How do you grip a protein surface whose polar groups are largely backbone, set among small hydrophobic side chains and prolines? That is the problem at this site on our target, a HAD-superfamily subfamily IIA hydrolase (TIGR01457) from Actinomycetota. All structures and binding effects here are computed, and only experiments could confirm them.

The target sequence: MEASFFSGHDALLCDLDGVVYAGAGAIAGAVETLHELTERGVPVAFVTNNASRSPQSVAEHLAELGITATAEQIFGAAAAGVRLLQGMELPPGSAVLVIGSDYLRGLVSEAGFRVVSRADEQPAAVIQGFDPSVGWADLAQAAYAIQAGAVWVATNTDLTIPRAEGIAPGNGSLVQAVSQATGVIPPAAGKPQPLLFQWAAEQLGAQRPLVVGDRLDTDILGGNRAGFTTALVLTGVDSRESAAAVPQDQRPQVIVQSLDELLGERS

The starting minibinder, 79 residues long: SLIEEFEELLRELEQIDDPEFKRMLRSWKGRDERYKRRFRRLREEGGSPEEARRLMMRYRAFFKLFLMNIPIFEEMKRQ

Folding the sequences together gives this model.
């Protein structure tokens, strides 16, 4: 007998911020819910637009909150971007211009590509993710490579990122700068695109996953695009009021007050 | 050919009446036209076999990336 929960779903695809934790602390009911799903044998994947932290680092953060999770349960935008890159079926050893973190560079190298930093190295593709070290010169190299014919992928298009010093430009704002120079709009791997959810469901072997998140324009939209059931939790950004005001593709099938309400129905 | 296959898919997707989708589609069309211009230039100017192979590789990668985005386009069409 396969494990299931809430209306017969066989896996949870779960956002982190606003669902599992807020800042340094766990959200009420989250730890208990995730523990119960583990006891039932219900697979859980954590799906995040964060492109700067490794799955191991995220798993360690969850452990500090009392949540047992492995790196294999973490599905982030950096790895999703590399998954898009791999789907292009470029020859092994193809040059890829990487704009972003050492973590992203490592993923690209581990995928069998040659990481380059300049357009005159004739990269076949550009992959662009957030990192505070990215500057004008890096964006210029990306623009030159794209104009020369390189295919372009963004890890995500979030326009802002909160920092200790304030709200800073996110990866999406830097992508827009390159778009202005090139006249190109890149596809992005992260939410609200369905790739992260589809990939997570595939890895879990899920037939009927439930997507849970706190944001209509990323979590719910991305889950709906993937063709999965979506649940909005009210512990984060969006509300019943905002859910009533959005286009159809951003409307959740279910609204719950908090994550633990998903345990109220046995299957 | 890949060029003909891509043009047929673009024509099918033009039916979707959504401003954001139409903007994305124009970007894909623009990139396709740039590749076509480069193929014509290579033919007319007698480019090297290495240049031709590089251009074809990039075009195939571009087409594969487009195909990976089709499920999103089909979902938008159903809206």
């Amino acid at each position: 007998m396969e494990a299931s929960f809430f209306s017969g779903h066989d896996a949870l695809l779960c956002d982190l911020d606003g669902v599992v934790y807020a800042g340094a602390g766990a959200i009420a009911g989250a730890v208990e819910t995730l523990h119960e799903l583990t006891e039932r044998g219900v697979p859980v994947a954590f799906v995040t637009n964060n492109a700067s932290r490794s799955p191991q680092s995220v798993a360690e953060h969850l452990a500090e909150l009392g949540i047992t999770a492995t790196a294999e349960q973490i599905f982030g935008a950096a790895a999703a971007g590399v998954r898009l890159l791999q789907g292009m079926e470029l020859p092994p050893g193809s040059a890829v211009l990487v704009i972003g973190s050492d973590y992203l560079r490592g993923l690209v190298s581990e995928a069998g590509f040659r990481v380059v930093s300049r357009a005159d190295e004739q990269p076949a593709a550009v992959i662009q993710g957030f990192d505070p070290s990215v500057g004008w010169a890096d964006l210029a190299q990306a623009a030159y490579a794209i104009q020369a014919g390189a295919v372009w992928v963004a890890t995500n298009t979030d326009l802002t990122i909160p920092r200790a010093e304030g709200i800073a430009p996110g990866n999406g704002s830097l992508v827009q700068a390159v778009s202005q120079a090139t006249g190109v709009i890149p596809p992005a791997a992260g939410k609200p695109q369905p790739l992260l959810f589809q990939w997570a469901a595939e890895q879990l072997g899920a037939q009927r996953p439930l997507v849970v998140g706190d944001r209509l324009d990323t979590d719910i939209l991305g889950g709906n695009r993937a063709g999965f059931t979506t649940a909005l939790v009210l512990t984060g950004v969006d509300s019943r009021e905002s859910a009533a005001a959005v286009p159809q593709d951003q409307r959740p099938q279910v609204i719950v007050q908090s994550l633990d309400e998903l345990l109220g129905e046995r299957s | 050919s890949l060029i003909e296959e891509f043009e047929e898919l673009l024509r099918e997707l033009e039916q979707i009446d959504d401003p954001e989708f139409k903007r994305m589609l124009r970007s894909w069309k623009g990139r396709d036209e740039r590749y076509k211009r480069r193929f014509r230039r290579l033919r007319e100017e007698g480019g090297s076999p290495e240049e031709a192979r590089r251009l074809m590789m990039r075009y195939r990668a571009f087409f594969k990336l487009f195909l990976m985005n089709i499920p999103i386009f089909e979902e938008m069409k159903r809206q």

The binder meets the target through its second and third helices. Each candidate is compared with the parent sequence, the best design so far.

We begin with S27A+R54T, and predicted affinity increases. Binder S27 hydrogen-bonds to the backbone of target I185, whereas alanine rests against target G183. Binder R54 only grazes target Q122, while threonine sits on target P91. The whole pose also shifts, so neither replacement can take sole credit. Both carry forward.

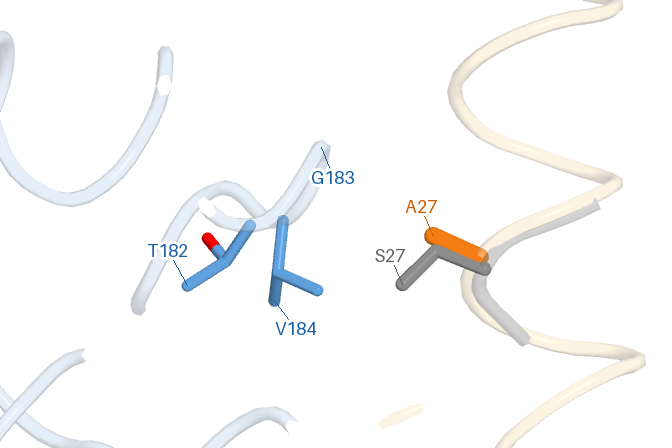
S27A near target T182, G183 and V184, with the old binder laid onto the new pose, the old side chain gray, the new one orange and target residues blue. These views use one predicted model apiece and draw its polar contacts as dashes; the description keeps to bonds found in a majority of the models.

With A27S+L65D, the predicted effect is negative. Serine adds a hydrogen bond to the backbone of target T182. At binder position 65, leucine touches target V151 and P187, but aspartate keeps only V151. Putting a charge among these nonpolar groups probably costs more than the new bond returns.

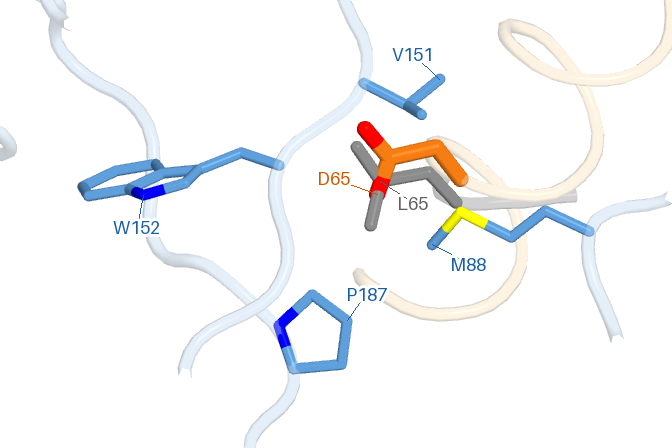
L65D with target M88, V151, W152 and P187.

Now take L65H: predicted affinity increases. Histidine keeps leucine's contacts with target V151 and P187, reaches W152 and hydrogen-bonds to its backbone. A ring that can both pack and bond seems well suited to this strand. H65 joins the parent sequence.

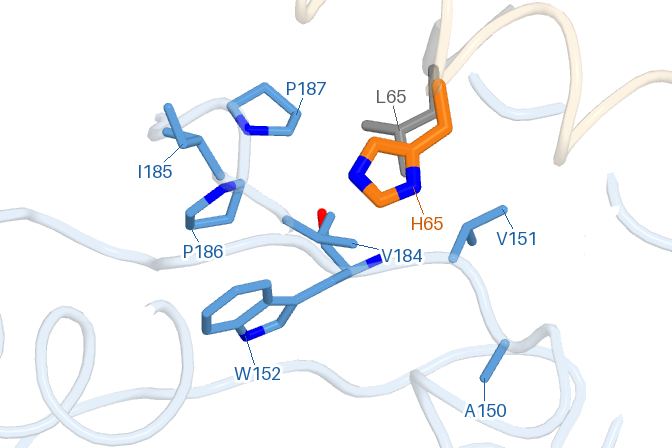
L65H among target A150 to W152 and V184 to P187.

For R31Y+F62L, predicted affinity decreases sharply. In the parent sequence, binder R31 bonds to the backbones of target I146 and A150, while binder F62 just brushes target G149 and V151. The candidate cannot be placed reliably, so losing the arginine's bonds is only a plausible explanation.

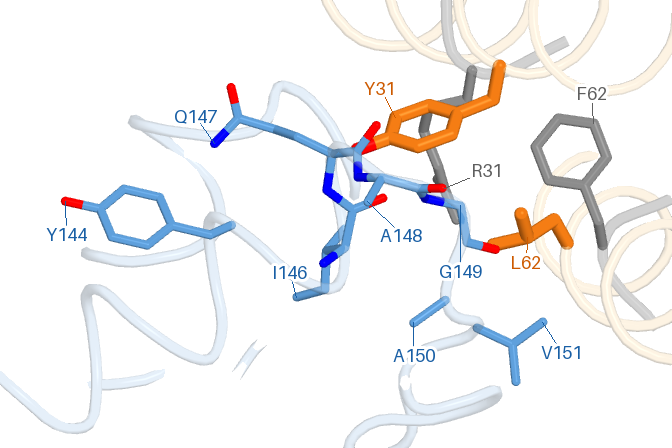
R31Y+F62L laid onto the earlier pose, near target Y144 and I146 to V151.

A27Y+R31K has a strongly negative predicted effect. Tyrosine extends alanine's contact with target G183 to T182 and bonds to the A181 backbone. Lysine stays against target I146 and Q147 but lacks arginine's backbone bonds. Perhaps positive charge alone cannot substitute for arginine's branched set of donors, though the tyrosine may share the blame.

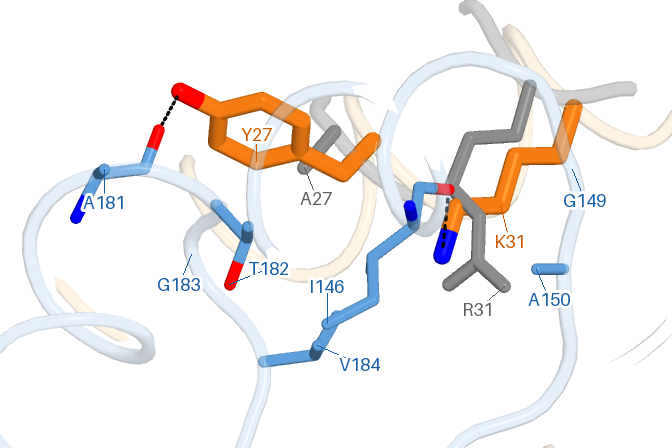
A27Y+R31K with target I146, G149, A150 and A181 to V184.

When A27F is the only replacement, predicted affinity decreases. The ring covers target T182 as well as G183, and binder R31 gains a bond to the T182 backbone. These added contacts do not explain the decline.

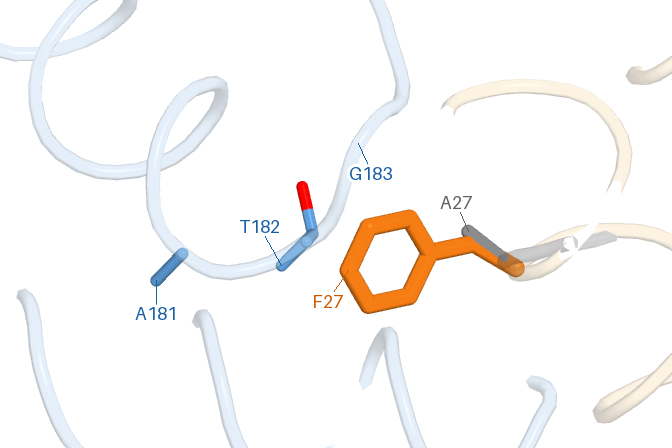
A27F beside target A181, T182 and G183.

Next comes M24A+M57A, with a negative predicted effect. Binder position 24 loses a glancing contact with target I185. Position 57 still touches target P91, but binder T54 no longer does. Thinner hydrophobic cover may be responsible, even though binder M68 picks up target L84.

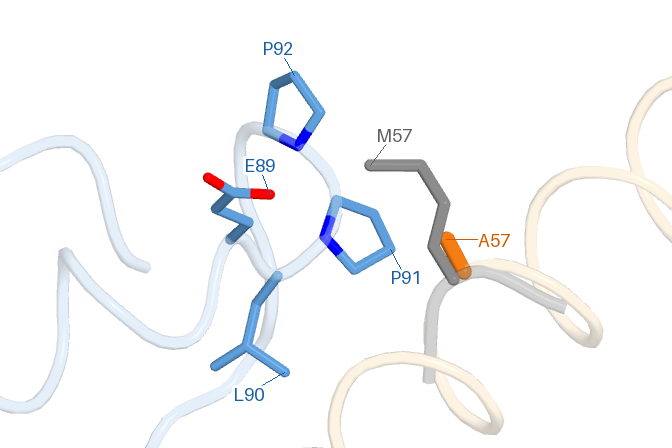
M57A beside target E89, L90, P91 and P92.

With F62R, predicted affinity falls steeply. Phenylalanine makes only marginal contact with target G149 and V151, yet arginine leaves no dependable pose. A charge here might disturb the binder's own packing or the nearby interface; the contacts cannot tell us which.

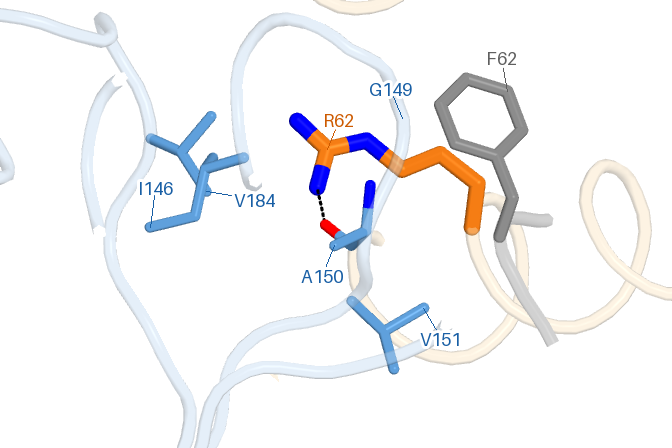
F62R with target I146, G149, A150, V151 and V184.

The predicted effect of F62L+N69S is positive. Leucine, like phenylalanine, skims target G149 and V151. Serine gives up asparagine's backbone bond and close contact with target I185, and binder W28 leaves target V184. Meanwhile, binder I72 settles on target P187 and binder F73 on target I185, so closer packing farther along the third helix may account for the gain. Both replacements carry forward. Since leucine is tolerated here, R31Y becomes the likelier cause of the drop with R31Y+F62L.

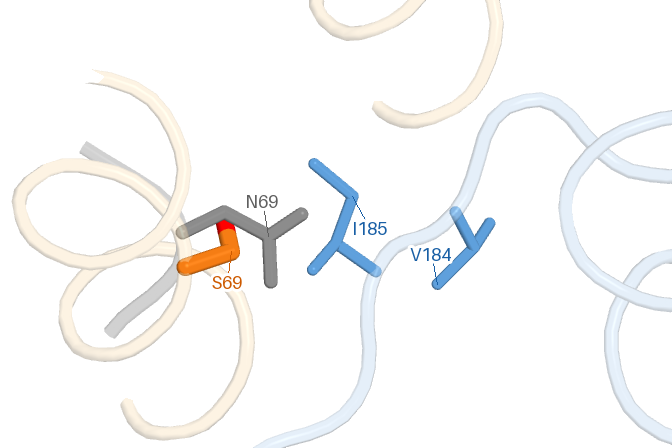
N69S beside target V184 and I185.

Turning to A52G+H65S, predicted affinity decreases. Binder position 52 has no lasting target contact before or after. Serine at 65 touches target M88 and P187 but loses V151 and W152, including the backbone bond. That loss is a likely cause, although glycine could also loosen the helix.

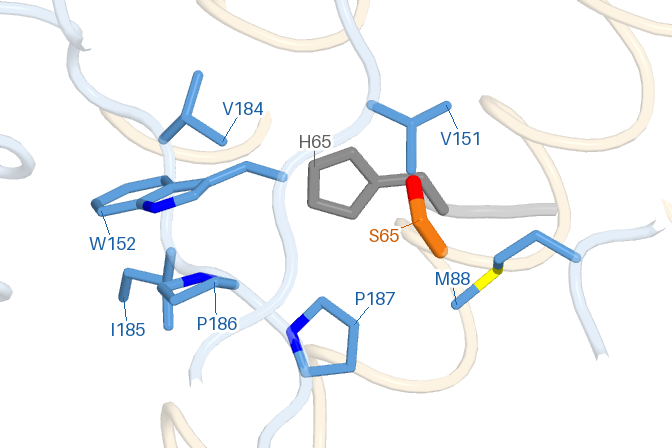
H65S with target M88, V151, W152 and V184 to P187.

R78A leaves predicted affinity essentially unchanged. Neither side chain holds steadily to the target, which fits the result, and the parent sequence stays as it is.

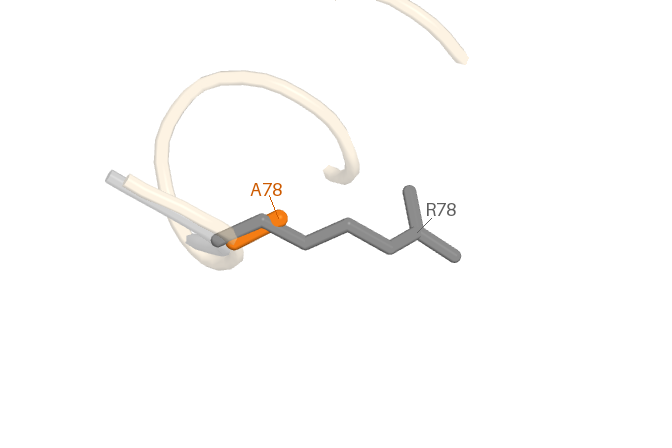
R78A, with no target residue close enough to draw.

For R23H, the predicted effect is about neutral. Arginine bonds to the backbone of target Q180; histidine instead lies against target G183 and bonds to its backbone. One attachment apparently substitutes for another, and the parent sequence keeps R23.

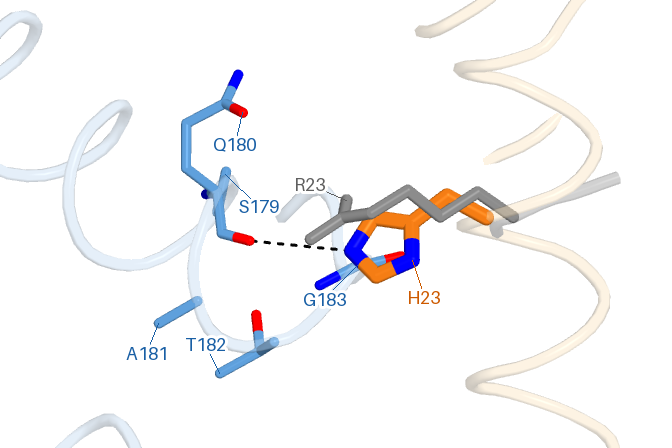
R23H beside target S179 to G183.

A61V+H65F brings a large decrease in predicted affinity. Valine keeps alanine's contacts with target M88 and L90 and adds V151. Phenylalanine has the same neighbours as histidine but cannot bond to the target W152 backbone, and binder K64 loses its bond to target G87. The missing bonds, crowding by valine, or both could be responsible.

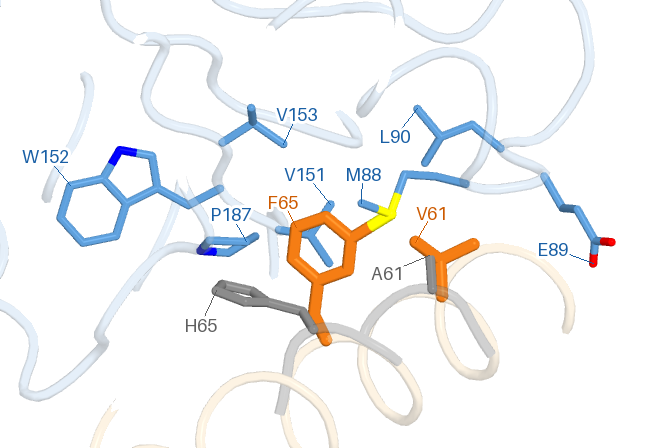
A61V+H65F with target M88 to L90, V151 to V153 and P187.

With A61G, the predicted effect is strongly negative. Alanine nestles against target M88 and L90, whereas the glycine candidate has no trustworthy placement. Removing the methyl group may both leave a gap and weaken the helix.

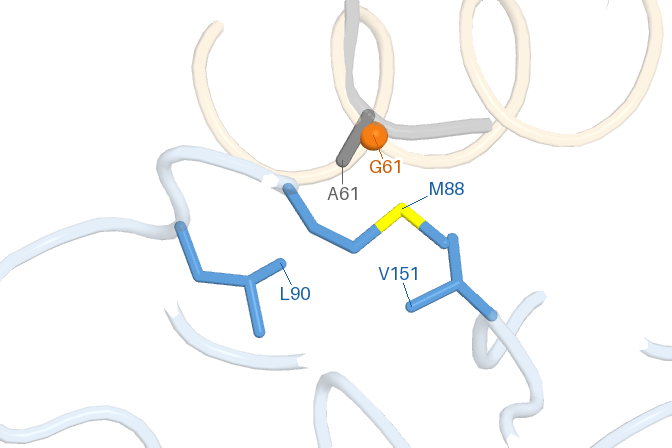
A61G laid onto the earlier pose, near target M88, L90 and V151.

The best design overall therefore carries S27A+R54T+F62L+L65H+N69S. Its predicted affinity is far above that of the start, and its interface is modelled with confidence.

Its sequence: SLIEEFEELLRELEQIDDPEFKRMLRAWKGRDERYKRRFRRLREEGGSPEEARTLMMRYRALFKHFLMSIPIFEEMKRQ

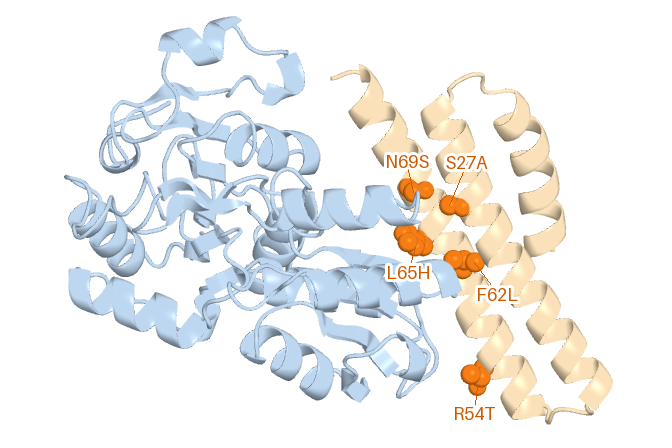
The whole final complex, with the target pale blue, the binder pale orange and side chains that differ from the start as orange spheres.

So what does this target want? The predictions favor side chains that hydrogen-bond to its backbone. The clearest case is binder H65, which bonds to target W152 while keeping contact with V151 and P187. Binder R31, reaching target I146 and A150, also looks important, although it is never replaced alone. Binder R34, Y35, R58 and K64 add further backbone bonds, whose individual value is untested.

Around these bonds, the predictions favor close hydrophobic fit: binder A61 against target M88 and L90, binder A27 over target G183, binder T54 and M57 on target P91, and binder I72 and F73 along the target's I185 and P187 patch. Leucine at binder position 62 and serine at 69 are favored as a pair, while positions 23 and 78 tolerate the replacements tried.

On the binder, the predictions argue against aromatic bulk at 27, glycine at 61 and arginine at 62. Paired replacements also caution against giving up R31 or H65, enlarging A61, or trimming both M24 and M57.